The target is aspartate 1-decarboxylase.

Target sequence: MKTFISGKIHRICVTEAELDYIGSVTIDAEIMAEANIEPYERVDVANVTNGERFTTYALPGKKGVFALNGGAARLGRPGDICIVMAYQLAESFPGAPALIIGENNEIVERLHYPLTEPRPIDGPGIDVTVQ

Starting minibinder sequence: GASRELREAIERQAERAENLARRLVRVFAYLNGKPFQNFNEDDFQDLLSYIRSKLEEVGLPMSQERFDRFVEFLREKREELRRQQ

Folding the sequences together gives this model.
Amino acid sequence: MKTFISGKIHRICVTEAELDYIGSVTIDAEIMAEANIEPYERVDVANVTNGERFTTYALPGKKGVFALNGGAARLGRPGDICIVMAYQLAESFPGAPALIIGENNEIVERLHYPLTEPRPIDGPGIDVTVQ
Amino acid sequence: GASRELREAIERQAERAENLARRLVRVFAYLNGKPFQNFNEDDFQDLLSYIRSKLEEVGLPMSQERFDRFVEFLREKREELRRQQ
Repeated sequence: MKTFISGKIHRICVTEAELDYIGSVTIDAEIMAEANIEPYERVDVANVTNGERFTTYALPGKKGVFALNGGAARLGRPGDICIVMAYQLAESFPGAPALIIGENNEIVERLHYPLTEPRPIDGPGIDVTVQ
Repeated sequence: GASRELREAIERQAERAENLARRLVRVFAYLNGKPFQNFNEDDFQDLLSYIRSKLEEVGLPMSQERFDRFVEFLREKREELRRQQ
């Protein structure tokens, strides 16, 4: 058995940071479901804006939300851009969804790993090329 | 060879669709603010429309046969949960 990515949310924007809440991240419920992330599932968060990385669990929330609660609230602020990743155990890679997030935390592209061919880039400077 | 690979790909897509559909039941319950076992028939039809629309949107449509089986599963599950109240 090996650990593989099971879901990825790419460039989701922090909308709230609440130190006084019990620790977790809250993520738009539809984004979570499409990224193959269930309530209470362990996730890793990489904050692209400030370089922080941490592990927590995820809970579903209202449309567009990405909230950092409790201790996570010290690791980012509203406006920060993050990558959220979940993992699975398997003997070989079974594939995983990857969601590209745009303005207002809307899904702008739905990918599924592994990617078999390079894809055209709609925006400046992003090359989504994999084997 | 190729026939086996096609069959396996179809089955993997069907599994992905069913797994997402199950998660969407929980999403819909959350969005409606009521537990799944308390869905009346109108809620249930709205749920089925939501699941179908979302599966089409993400490129994982179910065949009518698989969807009908999934609907039957959901109806049985709702009755099971109601008996536990």

Every structure and outcome here comes from comparing computer predictions, and none is measured.

## Candidate 1

Q: Do the edits L24H and K54L reduce the binder's predicted affinity for the target?

A: Yes, predicted affinity falls sharply, so the starting design stays. The binder's Leu24, on helix 1, grazes target Ala33, while its Lys54, on helix 2, forms a salt bridge with target Glu34. The variant cannot be placed reliably on the target. Losing the bridge or putting a polar ring beside alanine could each be responsible.

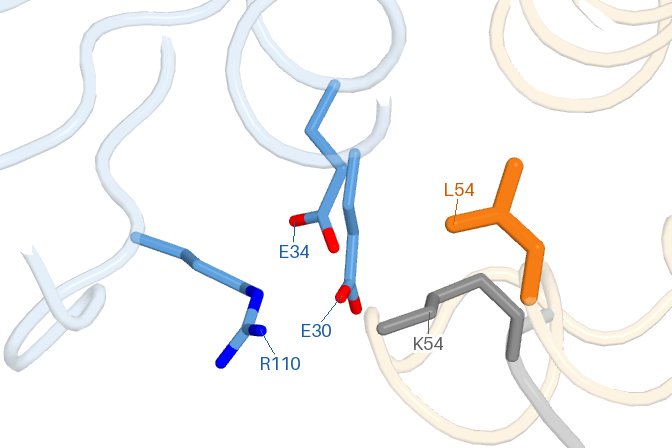
K54L beside target Glu30, Glu34 and Arg110, with the old side chain gray, the new one orange and target residues blue. The close-ups each come from a single predicted structure, whose polar contacts are dashed; the text follows the consensus of the predictions, so the two can differ.

## Candidate 2

Q: Claim: the variant with S53E and K54R is a better predicted binder than the best design so far. Agree or disagree?

A: Disagree; it is predicted to bind far worse and is dropped. Binder Ser53, on helix 2, has no consistent target contact, and arginine preserves the charge with which Lys54 meets target Glu34. Yet no dependable binding arrangement emerges, which these contacts do not explain.

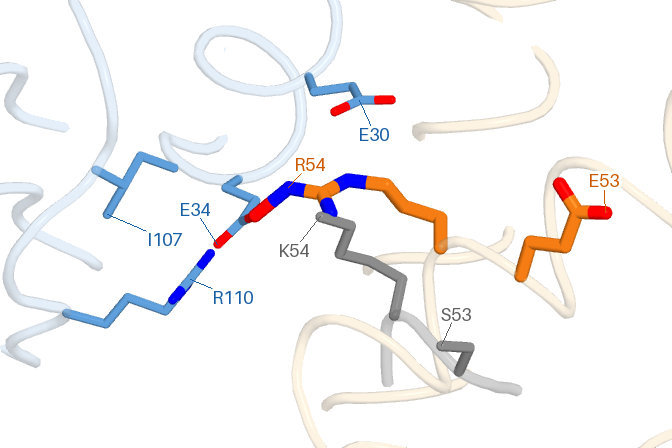
K54R and S53E with target Glu30, Glu34, Ile107 and Arg110.

## Candidate 3

Q: Would L31F with E57D change how strongly the binder is predicted to bind?

A: No, predicted binding is essentially the same, and neither edit is kept. On helix 1, Leu31 only brushes target Glu30, whereas Phe31 rests against target Ala29 and Gly61. On helix 2, the shorter Asp57 loses Glu57's salt bridge to target Arg110. A gain and a loss may cancel.

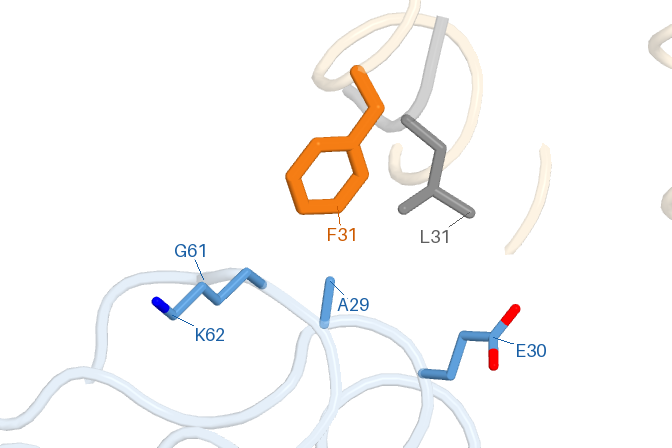
L31F with target Ala29, Glu30, Gly61 and Lys62.

## Candidate 4

Q: How does the Y30F variant stack up against the best design so far?

A: Ahead of it in predicted binding, so Y30F is carried forward. Tyr30, on helix 1, lies against target Ala29 and Gly61 and hydrogen-bonds to the backbone of target Lys62. Phe30 gives up that bond, keeps the packing and adds target Pro60. This largely nonpolar patch seems to prefer a ring without a hydroxyl.

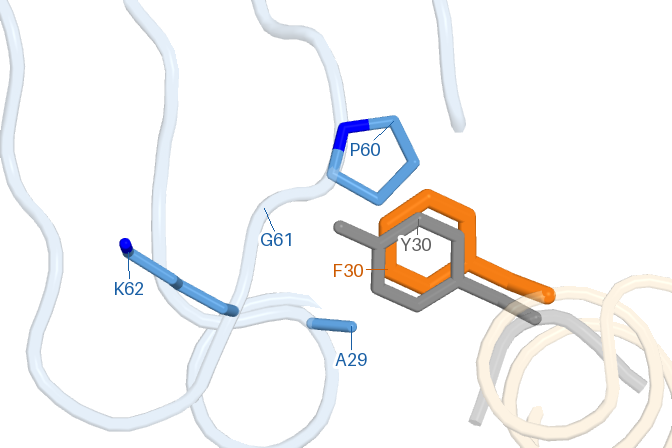
Y30F with target Ala29, Pro60, Gly61 and Lys62.

## Candidate 5

Q: What is the predicted effect of V27R and V58Y on binding?

A: Negative, and strongly so; both edits are discarded. Val27, on helix 1, sits against target Ala29, and Val58, on helix 2, against target Glu34 and Arg110. The variant finds no convincing fit. Either larger side chain might crowd the interface.

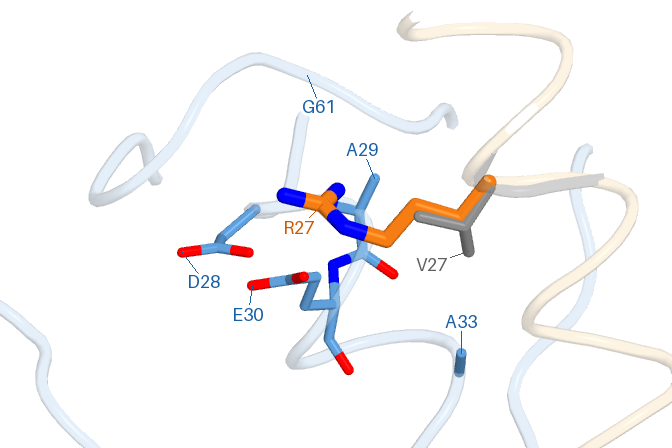
V27R, laid onto the earlier design's pose, with target Asp28, Ala29, Glu30, Ala33 and Gly61.

## Candidate 6

Q: Does V58R reduce the binder's predicted affinity?

A: Yes, computed affinity drops steeply, and Val58 stays. Valine fits against target Glu34 and Arg110, but with arginine the binder's placement becomes uncertain. Although arginine could in principle pair with Glu34, its bulk or repulsion from Arg110 may matter more.

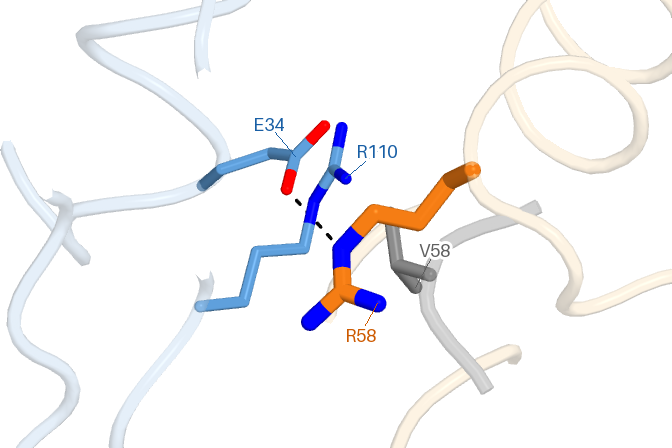
V58R with target Glu34 and Arg110.

## Candidate 7

Q: Claim: F30I with V58K improves predicted binding. Agree or disagree?

A: Disagree; modelled binding is much worse, and the pair is set aside. No reliable complex is predicted. Isoleucine removes the ring that meets target Ala29, Pro60 and Gly61, while lysine puts another long, positive side chain at the position facing target Arg110. Their effects cannot be separated here.

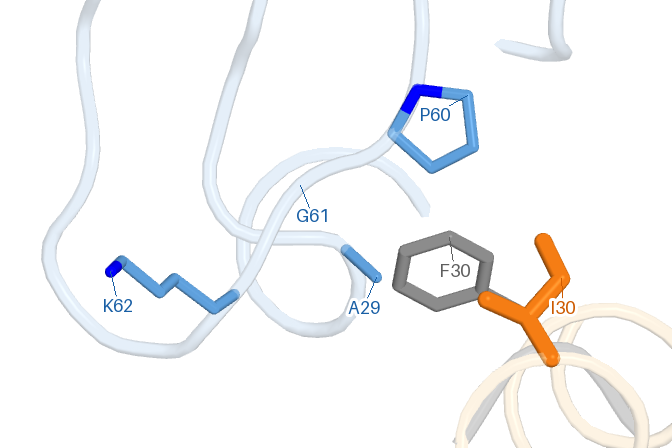
F30I, laid onto the earlier design's pose, with target Ala29, Pro60, Gly61 and Lys62.

## Candidate 8

Q: Would R23V and F30Y leave the binder binding any differently in the prediction?

A: Yes, it is expected to bind far more weakly, so neither is kept. Arg23, on helix 1, lies along target Ala33 and Asn36, hydrogen-bonding to Asn36 and the Ala33 backbone. Valine's side chain cannot make those bonds, and F30Y undoes an earlier gain. Both may contribute to the variant's lack of a clear docking position.

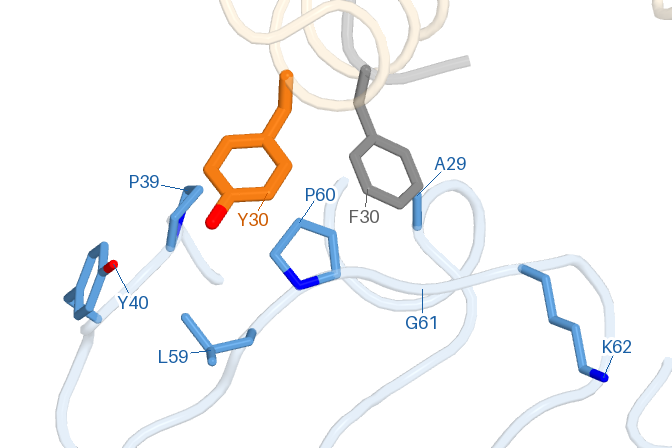
F30Y with target Ala29, Pro39, Tyr40 and Leu59 through Lys62.

## Candidate 9

Q: How does the R16E variant compare with the best design so far?

A: Behind it in predicted binding, so Arg16 remains. At this helix 1 position, both arginine and glutamate touch target His112 and hydrogen-bond to it, so the contacts do not explain the decline. Added negative charge may be unwelcome near a site rich in glutamates.

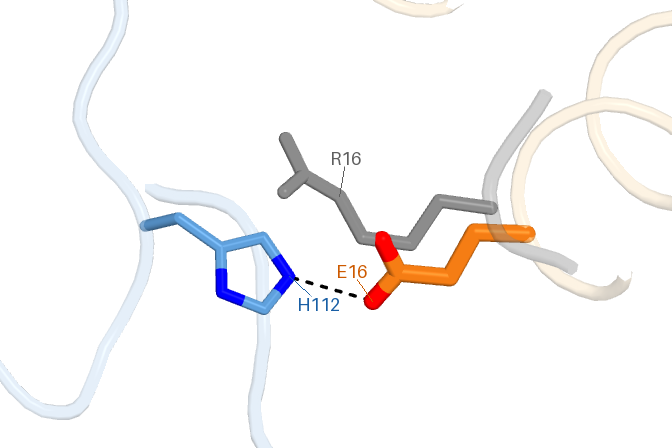
R16E with target His112.

## Candidate 10

Q: What is the predicted effect of R23K on binding?

A: Positive, and the edit is adopted. Binder Lys23 retains arginine's packing against target Ala33 and Asn36 but exchanges the hydrogen bonds for a salt bridge with target Glu38. Pairing with this acidic loop residue appears to be the better use of the positive charge.

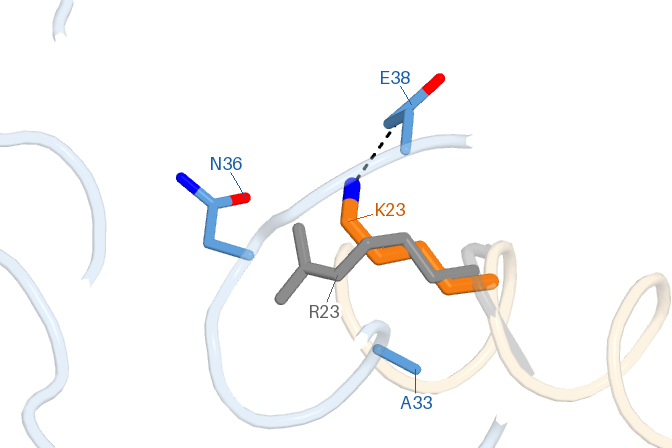
R23K with target Ala33, Asn36 and Glu38.

## Candidate 11

Q: Do V58A and Q84R reduce predicted affinity?

A: No, predicted affinity seems steady, and the best design so far is unchanged. Ala58 only skims target Glu34 and Arg110, where valine packs. Binder Lys54 loses its bridge to Glu34 but also its unfavorable closeness to Arg110, and a backbone hydrogen bond now links binder Glu57 with Arg110. Position 84, on helix 3, makes no lasting contact either way. Position 58 seems to tolerate shrinking better than growing.

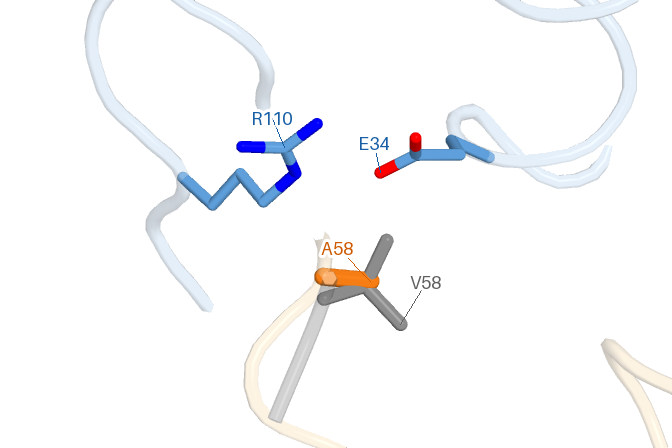
V58A with target Glu34 and Arg110.

## Candidate 12

Q: Claim: R26N with Y50K makes a better predicted binder. Agree or disagree?

A: Agree, it is predicted to bind better, and both edits go forward. On helix 1, Asn26 trades arginine's salt bridge with target Glu38 for packing against target Pro39. On helix 2, Lys50 loses tyrosine's hydrogen bond to target Glu30 and finds no regular partner.

The binder also shifts. Its Leu24 and Val27 settle onto target Ala33, and Val27 reaches target Pro60, while Phe30 leaves target Ala29 and Gly61 and Val58 leaves target Glu34. The new seating may explain the gain, though neither edit can be credited alone.

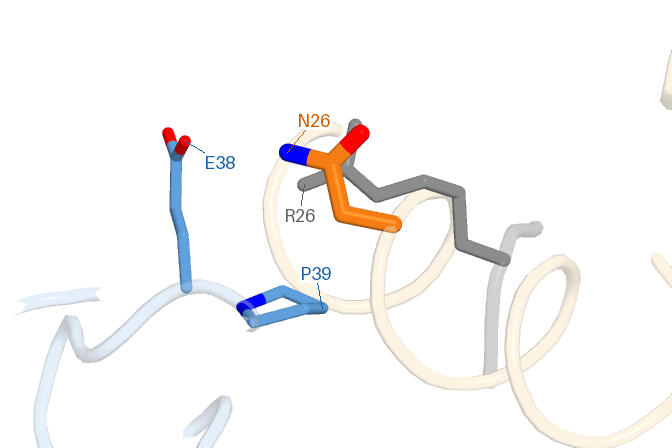
R26N with target Glu38 and Pro39.

## Candidate 13

Q: Would N26K and K50Y make any difference to predicted binding?

A: Yes, it is computed to be far weaker, and the pair is rejected. Binder Lys26 swaps contact with target Pro39 for a bridge to target Glu38, and Tyr50 regains its hydrogen bond to target Glu30. Some other contacts appear, but Leu24 comes off target Ala33, and binder Arg16 and Asn19 lose their hydrogen bonds to target His112 and Asn36. Tyr50 may be drawing the binder into a poorer position.

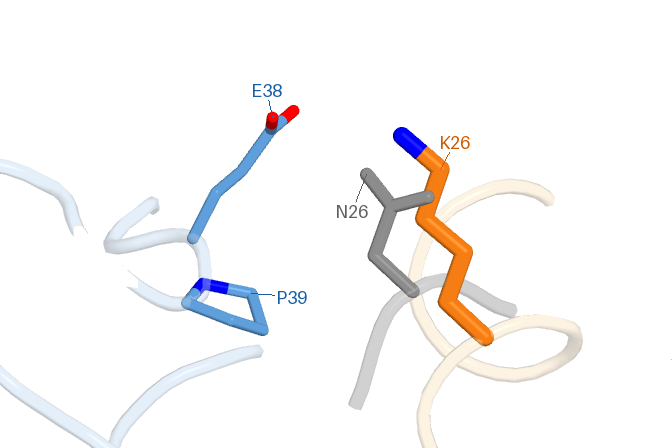
N26K with target Glu38 and Pro39.

## Candidate 14

Q: How does the variant with N26K and D43E stack up against the best design so far?

A: Ahead of it in modelled binding, so both edits are kept. This time Lys26 holds on to target Pro39 while adding packing and a salt bridge with target Glu38. Position 43, on helix 2, has no stable target contact before or after. Lys26 is therefore the likelier source of the gain, and Tyr50 of the previous loss, although neither is tested alone.

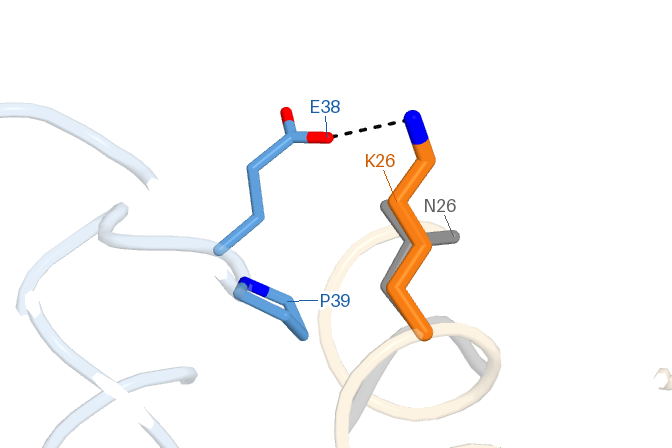
N26K with target Glu38 and Pro39.

## Candidate 15

Q: What effect does F30L have on predicted binding?

A: Negative, by a wide margin, so Phe30 stays. Its ring now spans target Pro39, Tyr40, Leu59 and Pro60, whereas leucine reaches only the prolines. Binder Lys23 also loses its bridge to target Glu38, and Leu31 its packing with target Ala29. The patch seems to need an aromatic ring's breadth as well as its nonpolar character.

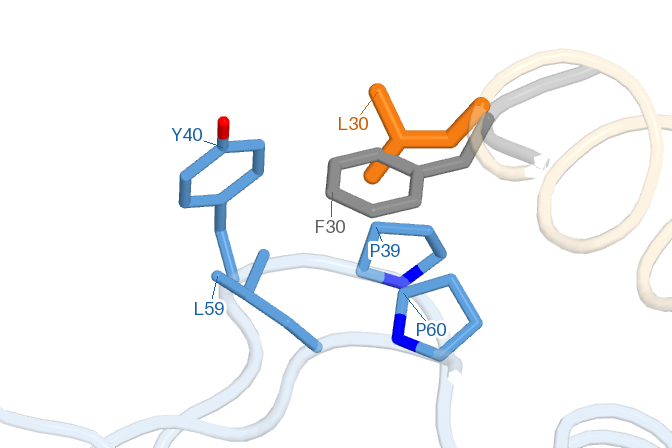
F30L with target Pro39, Tyr40, Leu59 and Pro60.

## Candidate 16

Q: Does K54E reduce the binder's predicted affinity?

A: Yes, expected affinity decreases greatly, and Lys54 is retained. By now the lysine bridges both Glu30 and Glu34 on the target's helix. Glutamate puts a negative charge beside that acidic pair, probably turning attraction into repulsion.

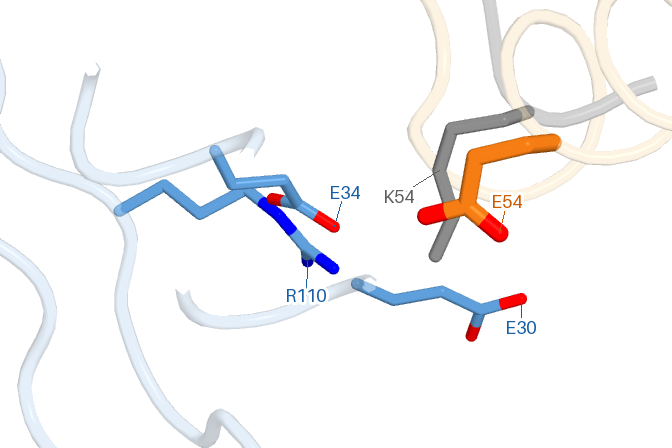
K54E with target Glu30, Glu34 and Arg110.

## Candidate 17

Q: Claim: the L20Y variant is a better predicted binder than the best design so far. Agree or disagree?

A: Disagree; it is predicted to bind much worse, so Leu20 stays. Both side chains reach from helix 1 to target Ala33 and Glu34, but with tyrosine, binder Lys54 loses its bridge to Glu34. The bulkier ring may disturb this neighboring charge pair.

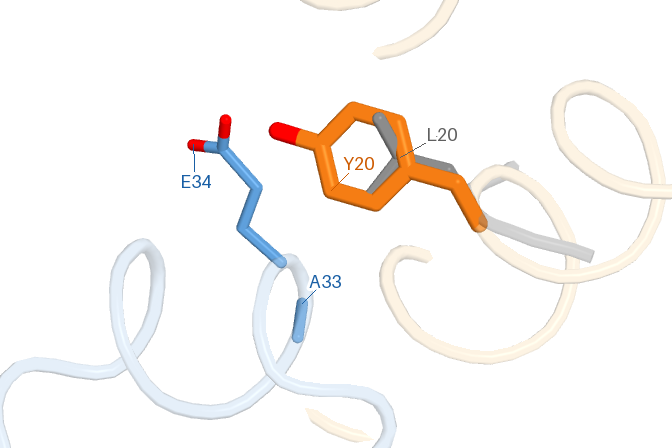
L20Y with target Ala33 and Glu34.

## The resulting design

The best design overall is candidate 14, which carries R23K, R26K, Y30F, D43E and Y50K. It is predicted to bind far better than the start, with a confidently modelled interface.

Final sequence: GASRELREAIERQAERAENLARKLVKVFAFLNGKPFQNFNEDEFQDLLSKIRSKLEEVGLPMSQERFDRFVEFLREKREELRRQQ

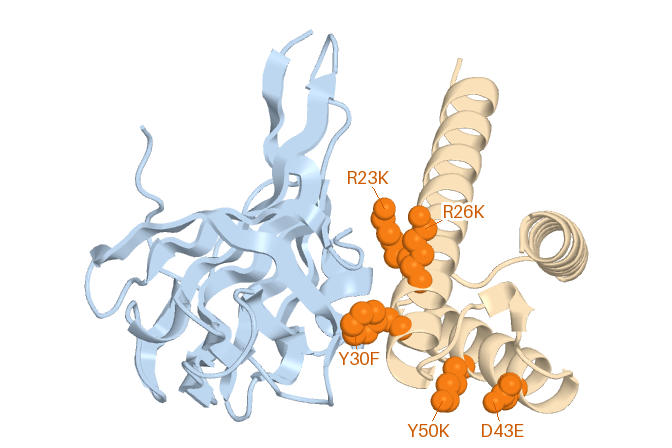
The final complex, with the target pale blue, the binder pale orange and side chains that differ from the start as orange spheres.

The predictions favor a nonpolar face on binder helix 1. Leu20, Leu24, Val27 and Leu31 cover the target around Ala29, Ala33 and Pro60, while phenylalanine at position 30 spans target Pro39, Tyr40, Leu59 and Pro60. Around this core, they favor lysines at binder positions 23 and 26 for target Glu38, and at 54 for target Glu30 and Glu34. Binder Arg16, Asn19 and Glu57 add polar links to target His112, Asn36 and Arg110, respectively, and position 58 does best with a small side chain such as valine or alanine.

In the binder, the predictions argue against glutamate at 16 or 54, tyrosine at 20, leucine or tyrosine at 30, and long or bulky residues at 58. Less certainly, they also disfavor tyrosine at 50, despite the hydrogen bond it offers.